The target is a tetratricopeptide repeat-containing protein from Halovenus, or possibly one domain of it: MSHDSPPDVTAVLGQLLSAGQQAAEDGDTETALSTVESAERVISNKVPNEHERKRLLHGCQRVRAHLGPDGTGDGAVAAEYLAAMERQVGEE

The starting binder is an antibody Fv, numbered here sequentially along each chain: VH: EVQLLESGGGLVQPGGSLRLSCAASGFTLSDYRFYWVRQAPGKGLEWVSSISGRGGNTYYADSVKGRFTISRDNSKNTLYLQMNSLRAEDTAVYYCARGSPDFFYPGLDYWGQGTLVTVSS VL: DIQMTQSPSSLSASVGDRVTITCRASQSVGDFLNWYQQKPGKAPKLLIYAADTLQSGVPSRFSGSGSGTDFTLTISSLQPEDFATYYCQQHDLISITFGQGTKLEIK

Predicted complex (target, then binder):
């Protein structure tokens, strides 16, 4: 998937997705959820391509679903999702 | 040429075990996510299990969780499915399939020919 | 769990007909929806991924559309080799779910 997002948006998203991945792997679900919320705001506000924006937001929704509301979900699944999202966003 | 070749199917009694293999050629196994998908005679496709690329995370359908184990040996470029405590309802053709590397569009782009597992007394 | 319901379960059509098959998800799957063709005794073949993108080597008479919960596979001019069963499939990292299949018979 090719991106037309500005380089600074791509860098911020990459950092957020990477941080979320690490938090999910560490079992720090609160940090992972907070990081996904920050990514969602950046995606909603700064990703100009509507198709890419919708796909990334859906990815975030799936990450939340896998983490669970109280951190009782599967952090490994969430981390794998976040890593994949980071890889797609970071291709330049 | 990308190829996947399943083996290890056969006739087994309920409660028995089988180990399926999927030999991959034409690509490096560790770069891809893989799936086992089964199809009972005359029925539709059913996901069984999947394994991620280098991380090796594994996932299972509820119907097989605790009884089946997916694994791989990257040095042999081979995927495995260990099936324990087999039941009649596990009777199916078992396919291995490769997930495309594009995570957002993970079509199962290459499939093996399938191997038949029959669980019968 | 996300359930996928295909409609119709089977249909018959003539060579040259336009055929549509629908797939409904029990909750939104975005555009993470694939279509497969399976002929008797053969493994499934990926036709369309990401709801509307043709896999390499698939004839242009096949097309997909939809997003969210409602999806359609269309064959614009049916050919004899299109006799097969068609499956939709949603993707989620933990699991994937196939529709029950639509058997297409050519009259």
């Amino acid at each position: 998937m090719s991106h037309d997002s500005p380089p600074d948006v791509t860098a911020v998203l990459g950092q957020l997705l990477s941080a979320g991945q690490q938090a999910a792997e560490d079992g720090d679900t609160e940090t992972a959820l907070s990081t996904v919320e920050s990514a969602e705001r950046v995606i909603s506000n700064k990703v100009p391509n509507e198709h890419e924006r919708k796909r990334l937001l859906h990815g975030c929704q799936r990450v939340r679903a896998h983490l669970g509301p109280d951190g009782t979900g599967d952090g490994a699944v969430a981390a794998e999702y976040l890593a994949a999202m980071e890889r797609q966003v970071g291709e330049e | 040429e990308v190829q996947l070749l399943e083996s290890g199917g056969g006739l087994v009694q309920p409660g028995g075990s089988l180990r399926l293999s999927c030999a991959a050629s034409g690509f490096t196994l560790s770069d891809y996510r893989f799936y086992w998908v089964r199809q009972a005679p005359g029925k539709g496709l059913e996901w069984v299990s999947s394994i991620s690329g280098r991380g090796g995370n594994t996932y299972y359908a509820d119907s097989v969780k605790g009884r089946f184990t997916i694994s791989r040996d990257n040095s042999k470029n081979t995927l495995y499915l260990q099936m324990n405590s087999l039941r009649a309802e596990d009777t199916a053709v078992y396919y291995c399939a490769r997930g495309s590397p594009d995570f957002f569009y993970p079509g199962l782009d290459y499939w093996g020919q399938g191997t038949l597992v029959t669980v019968s007394s | 769990d996300i359930q996928m319901t295909q409609s119709p379960s089977s249909l018959s059509a003539s060579v040259g007909d336009r055929v549509t098959i629908t797939c409904r998800a029990s909750q939104s799957v975005g555009d993470f929806l694939n279509w497969y063709q399976q002929k008797p005794g053969k493994a499934p073949k990926l036709l369309i991924y990401a709801a509307d993108t043709l896999q390499s080597g698939v004839p242009s008479r096949f097309s997909g559309s939809g997003s969210g919960t409602d999806f359609t596979l269309t064959i614009s001019s049916l050919q004899p080799e299109d006799f097969a069963t068609y499956y939709c499939q949603q993707h989620d990292l933990i699991s994937i779910t196939f529709g029950q299949g639509t058997k297409l018979e050519i009259k």

The site is largely helical. On the target, Lys54, Arg55, His58, Arg62 and His66 form a basic stretch, while Val77, Tyr81, Ala84 and Met85 offer a more hydrophobic surface interrupted by Glu80. At the start, heavy-chain Phe103 and Phe104 and light-chain Leu93 cover that surface, and heavy-chain Arg33, Ser52 and Tyr59 engage Glu80. Light-chain Asp31 and Asp92 pair with target Arg55 and Arg62, respectively. All structures and mutation effects here are computed predictions, not measurements. Each candidate is made from and compared with the reference, the best design so far.

Given light-chain I94N, the candidate is expected to surpass the starting design in binding by a wide margin. In CDR-L3, Ile94 lies against target His66 and Val77, and the asparagine keeps only Val77. The binder shifts: heavy-chain Asp102 takes over the salt bridge to target Arg55 from light-chain Asp31, and heavy-chain Phe104 gains a backbone hydrogen bond to target His58. The benefit may come from this reseating more than from the asparagine's own contact. This becomes the reference.

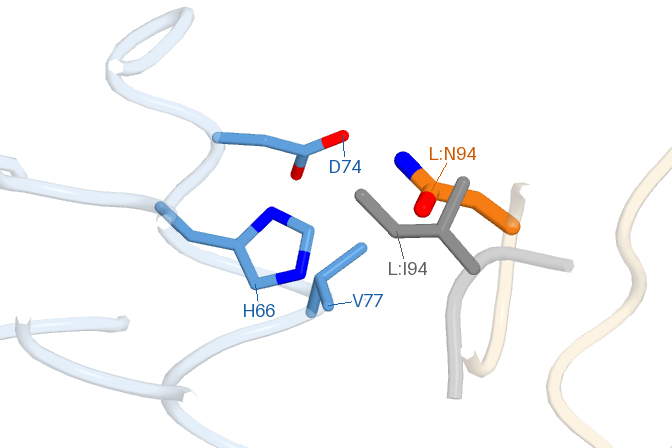
Light-chain I94N beside target His66, Asp74 and Val77, with the old side chain gray, the new one orange and the target's residues blue. Here and below, any dashes link polar atoms that lie close in one sampled model; the text counts only contacts that most of the models share.

If the reference takes heavy-chain Y105P + light-chain F32W + L93I, it is predicted to bind less strongly. Tyr105 in CDR-H3 rests against target Lys54, Arg55 and His58, whereas proline finds no lasting contact. The binder moves, the salt bridge to Arg55 breaks, and light-chain Trp32 reaches only His58. Light-chain Ile93 keeps the leucine's partners, so the proline is a plausible culprit, though it is not isolated.

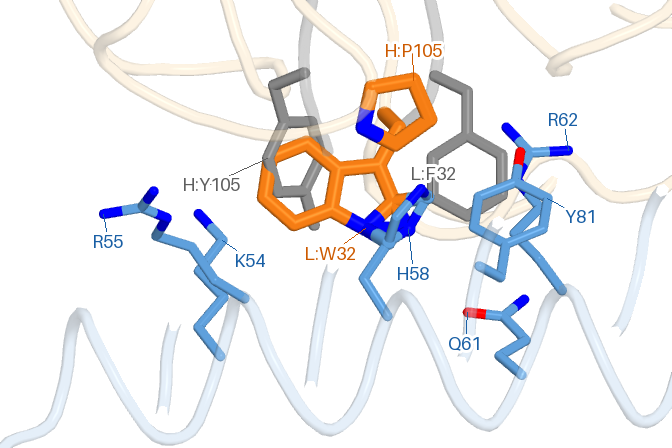
Light-chain F32W and heavy-chain Y105P, with target Lys54, Arg55, His58, Gln61, Arg62 and Tyr81.

Set against the reference, heavy-chain Y59L + light-chain L93I + N94T is far inferior in predicted binding. All three original residues touch target Val77, and Tyr59 in CDR-H2 also hydrogen-bonds to target Glu80, which a leucine side chain cannot do. The candidate cannot be placed reliably, so there are no new contacts to explain the drop.

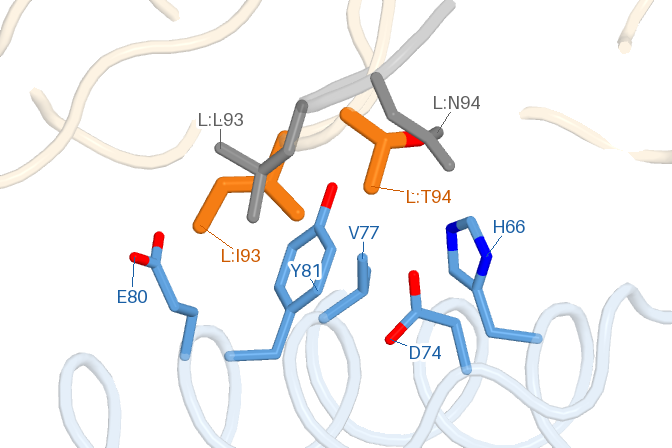
Light-chain L93I + N94T near target His66, Val77, Glu80 and Tyr81.

With light-chain D92Q, modelled binding deteriorates sharply. Asp92 in CDR-L3 forms a salt bridge with target Arg62 and hydrogen bonds with His66 and Tyr81, tying the basic stretch to the hydrophobic surface. Glutamine still hydrogen-bonds to Arg62 but gives up the charge pairing and the other bonds. This single mutation suggests that polarity alone cannot replace the short carboxylate.

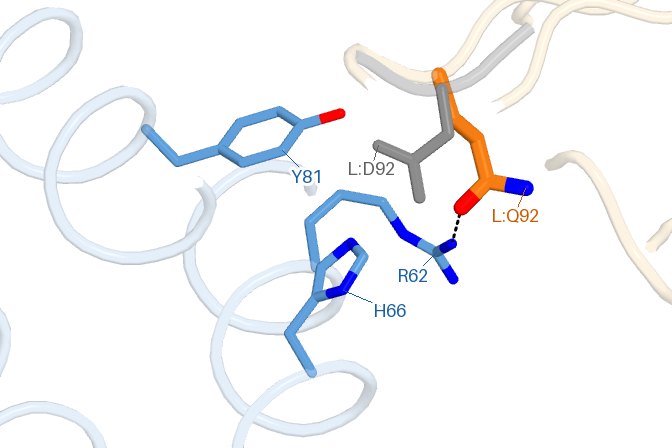
Light-chain D92Q with target Arg62, His66 and Tyr81.

Given heavy-chain S52A + N57T + F103L, the candidate is expected to fall short of the reference. Ser52 and Asn57 in CDR-H2 both hydrogen-bond to target Glu80, and their replacements only graze it. In CDR-H3, Phe103 spans target Glu80, Tyr81 and Ala84, while leucine reaches just Ala84. Each mutation loosens the hold around Glu80, and their shares cannot be separated.

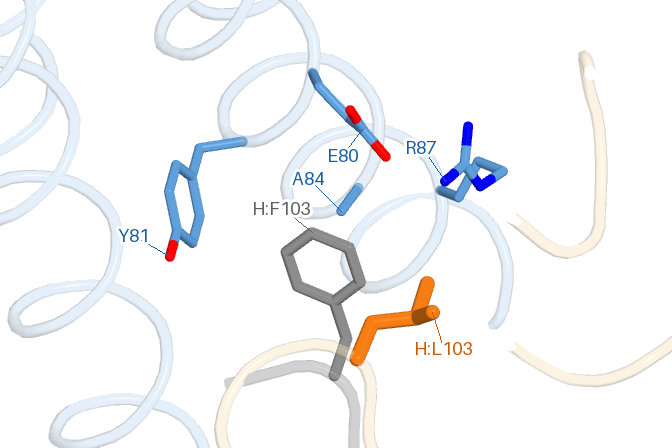
Heavy-chain F103L with target Glu80, Tyr81, Ala84 and Arg87.

If the mutations are heavy-chain R54I + Y59F + light-chain D92P, the Fv is predicted to bind much less strongly. Replacing heavy-chain Arg54 removes a positive charge close to target Arg87, which might seem helpful. But Phe59 lacks the hydroxyl that bonds to target Glu80, and Pro92 lacks the carboxylate that pairs with target Arg62. No dependable binding geometry emerges, so this reading rests on the old contacts alone.

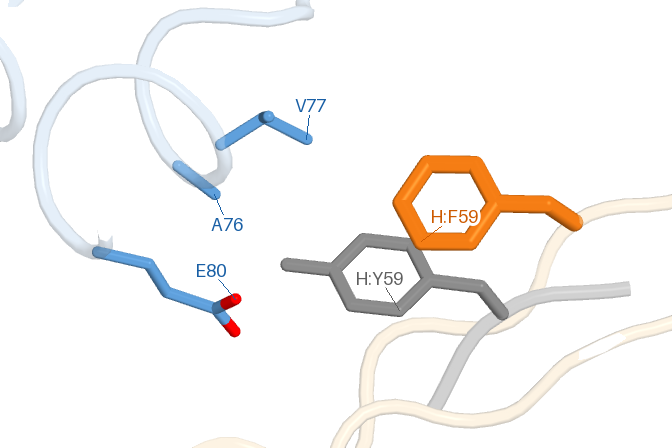
Heavy-chain Y59F beside target Ala76, Val77 and Glu80.

Compared with the reference, light-chain N94V is inferior in computed binding. Asparagine sits against target Val77, whereas valine merely brushes Val77 and His66. Farther away, heavy-chain Phe104 loses its backbone hydrogen bond to target His58. Valine is branched and nonpolar like the original isoleucine, and both may seat the binder less well than asparagine does.

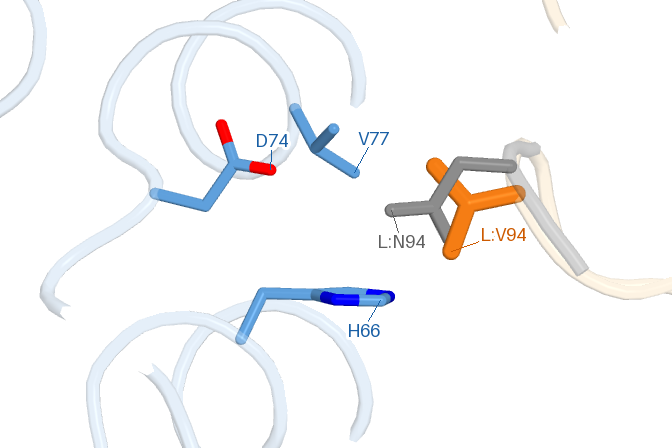
Light-chain N94V with target His66, Asp74 and Val77.

With heavy-chain S52D + Y105D + light-chain N94S, predicted binding falls steeply. Heavy-chain Asp105 gains a salt bridge to target Arg55 but surrenders the tyrosine's broad contact, and Asp52 puts a negative charge beside target Glu80 where serine offered a hydrogen bond. Light-chain Ser94 still touches target Val77. The binder shifts, and repulsion and lost aromatic packing probably outweigh the new ion pair.

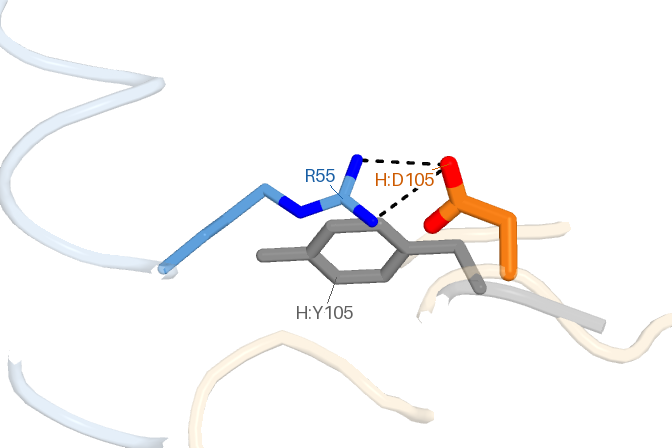
Heavy-chain Y105D near target Arg55, with the old binder laid onto the new pose.

Given heavy-chain P101H + light-chain F32W + T53D, the candidate is expected to surpass the reference. In CDR-L1, Trp32 keeps the phenylalanine's contacts with target His58, Gln61 and Arg62 and adds a hydrogen bond to His58. Light-chain His91 also gains a backbone hydrogen bond to Arg62. Heavy-chain position 101 and light-chain position 53 make no persistent contact before or after, so tryptophan is the likeliest contributor, though unproven. Its earlier appearance in a losing candidate suggests that the accompanying mutations matter. All three are carried forward in the new reference.

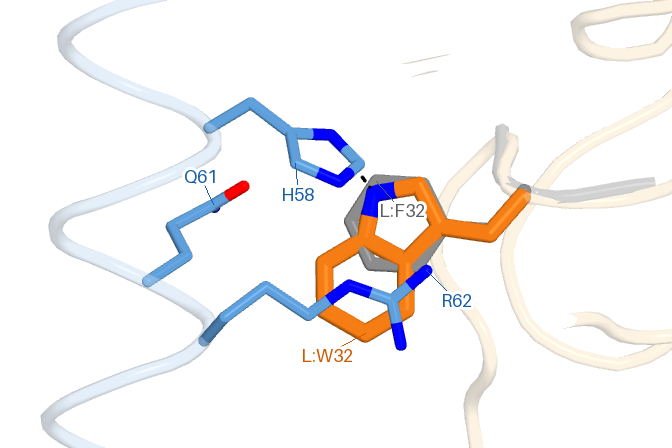
Light-chain F32W with target His58, Gln61 and Arg62.

If this reference takes light-chain D92H, it is predicted to bind far less strongly. Histidine puts a bulkier, largely neutral ring in place of the carboxylate that serves target Arg62, His66 and Tyr81. The complex is too uncertain to read new contacts from, but the result agrees with the glutamine candidate in pointing to a need for aspartate.

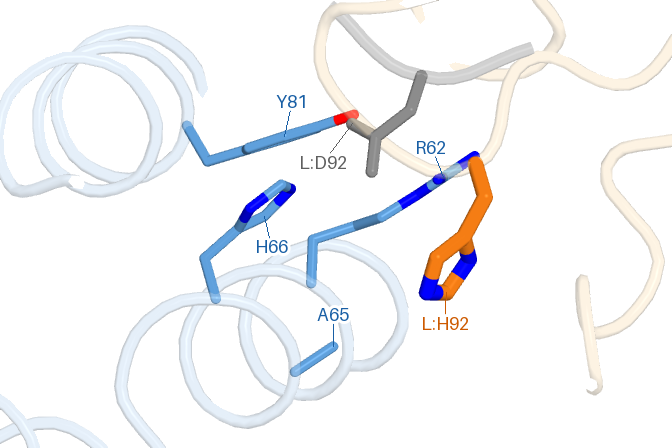
Light-chain D92H laid onto the earlier design's pose, with target Arg62, Ala65, His66 and Tyr81.

Set against the reference, heavy-chain F34M + G53H + F103D is far inferior in modelled binding. Met34 has no stable contact with the target, and His53 only skims target Arg87. Asp103 forms a salt bridge with Arg87 and keeps Ala84, but abandons the ring's contacts with Glu80 and Tyr81. Neighbouring heavy-chain Phe104 also lets go of target His58, suggesting a wider loosening of CDR-H3.

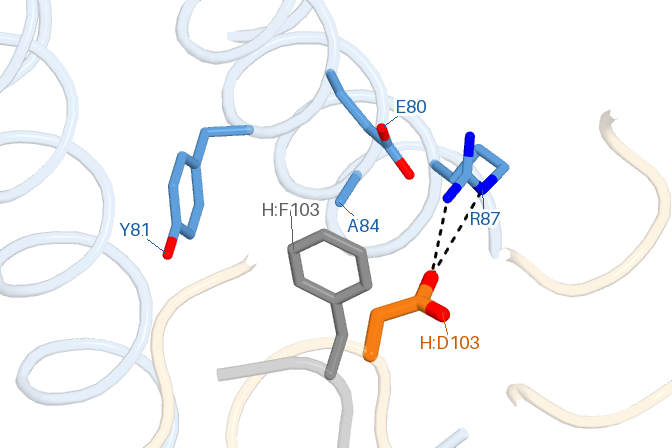
Heavy-chain F103D with target Glu80, Tyr81, Ala84 and Arg87.

With heavy-chain F103D + D109A + light-chain L93I, predicted binding deteriorates greatly. Asp103 again trades aromatic packing for a salt bridge to target Arg87. Heavy-chain position 109 has no regular partner either way, and light-chain Ile93 retains target Val77, Glu80 and Tyr81, adding a backbone hydrogen bond to the last. Suspicion falls on F103D, the mutation shared with the previous candidate.

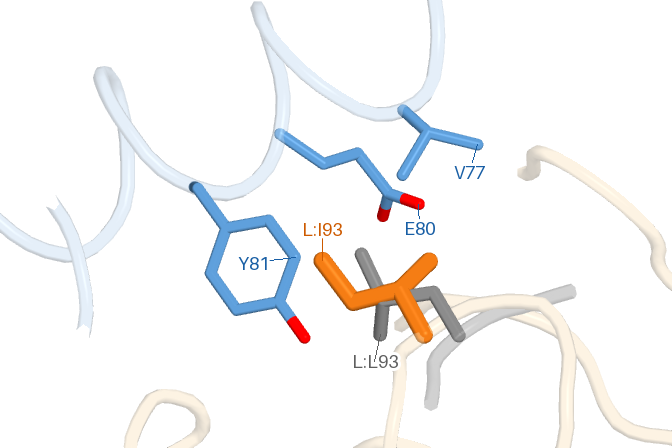
Light-chain L93I against target Val77, Glu80 and Tyr81.

Given heavy-chain D102W + F104D + Y105A, the candidate is expected to fall far short of the reference. Phe104 lies at the centre of the site, among target Arg55, His58, Gly59, Tyr81, Ala84 and Met85, with Tyr105 alongside on the basic stretch. Neither replacement holds a contact. Trp102 leans on target Arg55 and Gln88 but cannot keep the aspartate's salt bridge, and the binder moves. Stripping out this aromatic core probably accounts for much of the loss.

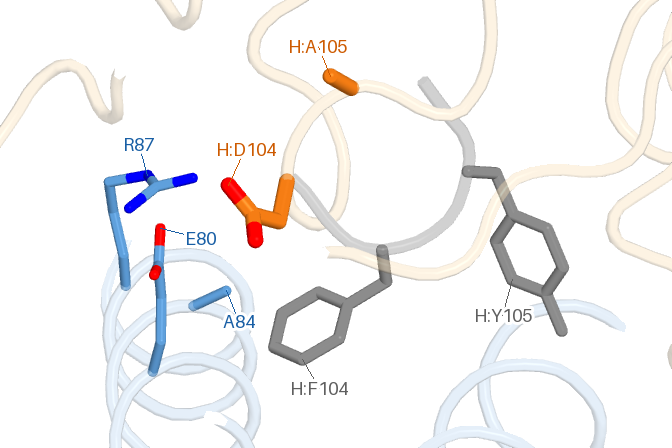
Heavy-chain F104D + Y105A with target Glu80, Ala84 and Arg87, the old binder laid onto the new pose.

If the mutations are heavy-chain Y59M + F104I + light-chain W32Y, binding is predicted to be much weaker. Methionine lacks the hydroxyl for target Glu80, isoleucine lacks the flat ring that fills the centre of the site, and tyrosine may not reproduce tryptophan's bond to target His58. Hydrophobic character alone seems insufficient, although without a trustworthy placement the cause stays open.

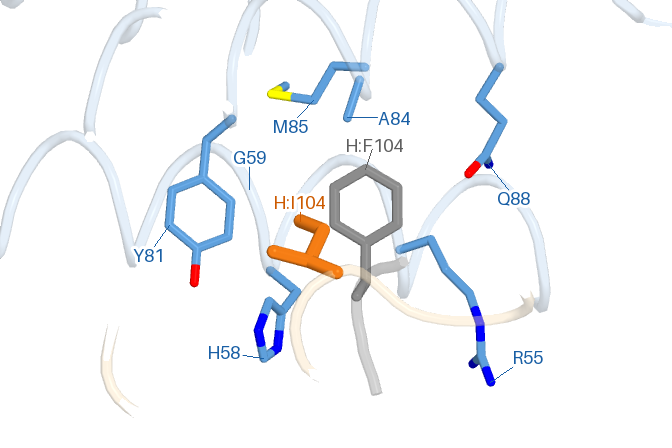
Heavy-chain F104I laid onto the earlier design's pose, among target Arg55, His58, Gly59, Tyr81, Ala84 and Met85.

Compared with the reference, heavy-chain F103D alone is far inferior in predicted binding. Aspartate keeps target Ala84 and pairs with Arg87, but leaves Glu80 and Tyr81, and heavy-chain Tyr105 loses its hydrogen bond to target His58. This mutation is therefore enough by itself for a large loss. A salt bridge at the rim, presumably exposed to water, appears to be poor compensation for a well-packed ring.

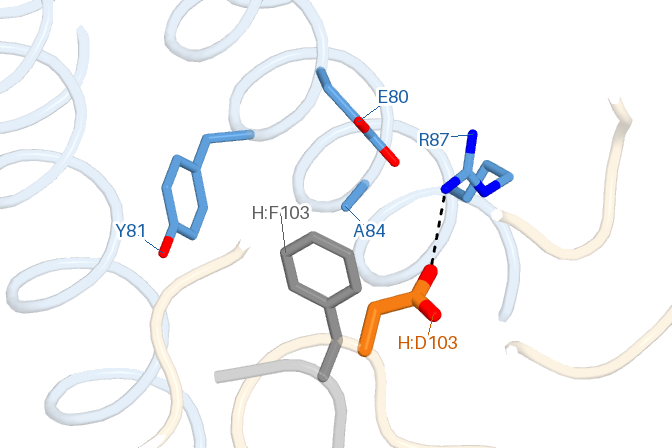
Heavy-chain F103D beside target Glu80, Tyr81, Ala84 and Arg87.

With heavy-chain F104W + light-chain H91L + L93W, computed binding drops sharply. Trp104 leaves the phenylalanine's central niche and touches only target Met1 and Arg55. Light-chain Leu91 loses the backbone hydrogen bond to target Arg62, and Trp93 slides from target Val77 toward Ala84. The binder is displaced and the salt bridge to Arg55 breaks, as though the larger rings cannot fit the original seating.

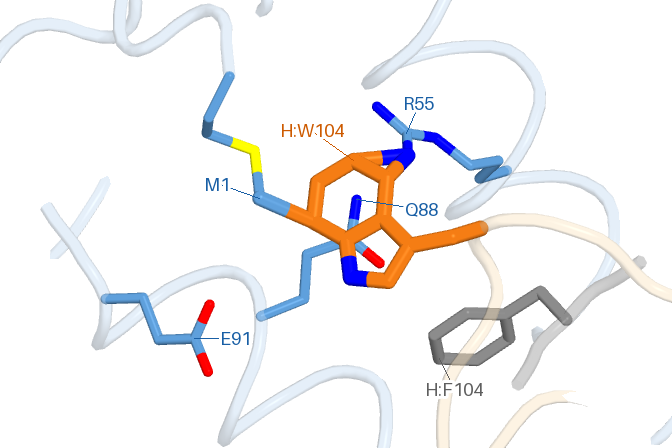
Heavy-chain F104W with target Met1, Arg55, Gln88 and Glu91, the old binder laid onto the new pose.

The best design overall carries heavy-chain P101H + light-chain F32W + T53D + I94N. It is predicted to bind far better than the start, with moderate confidence in its modelled interface: VH: EVQLLESGGGLVQPGGSLRLSCAASGFTLSDYRFYWVRQAPGKGLEWVSSISGRGGNTYYADSVKGRFTISRDNSKNTLYLQMNSLRAEDTAVYYCARGSHDFFYPGLDYWGQGTLVTVSS VL: DIQMTQSPSSLSASVGDRVTITCRASQSVGDWLNWYQQKPGKAPKLLIYAADDLQSGVPSRFSGSGSGTDFTLTISSLQPEDFATYYCQQHDLNSITFGQGTKLEIK

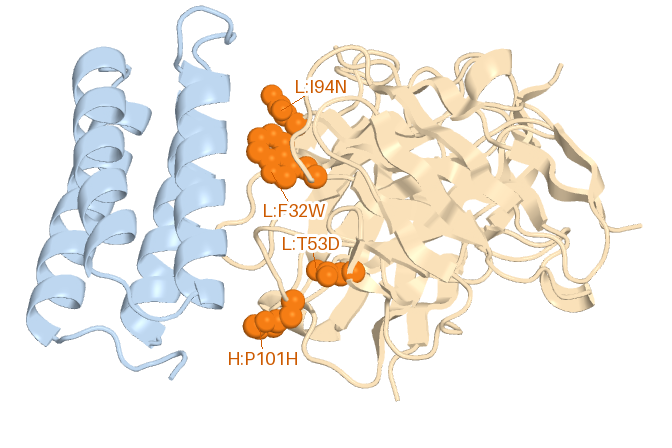
The whole final complex, with the target pale blue, the binder pale orange and the side chains that differ from the start as orange spheres.

Against this target, the predictions favour an aromatic CDR-H3 surrounded by well-placed polar groups. Heavy-chain Phe104 bridges the basic stretch and the hydrophobic surface, Phe103 covers target Glu80, Tyr81 and Ala84, and Tyr105 lies along target Lys54, Arg55 and His58. Light-chain Asp92 is the best-supported charged anchor, serving target Arg62, His66 and Tyr81, while heavy-chain Asp102 and light-chain Asp31 pair with target Arg55 and Lys54. Target Glu80 is met by hydrogen-bond donors, heavy-chain Asn57 and Tyr59. On the light chain, the predictions prefer asparagine to isoleucine or valine at 94, retain leucine at 93 and, more tentatively, support tryptophan at 32.

They argue most clearly against replacing light-chain Asp92 or trading heavy-chain Phe103 for a salt bridge. On evidence from combined mutations only, they also discourage an acid beside target Glu80, the removal of heavy-chain Tyr59 or Tyr105, and either shrinking or enlarging heavy-chain Phe104.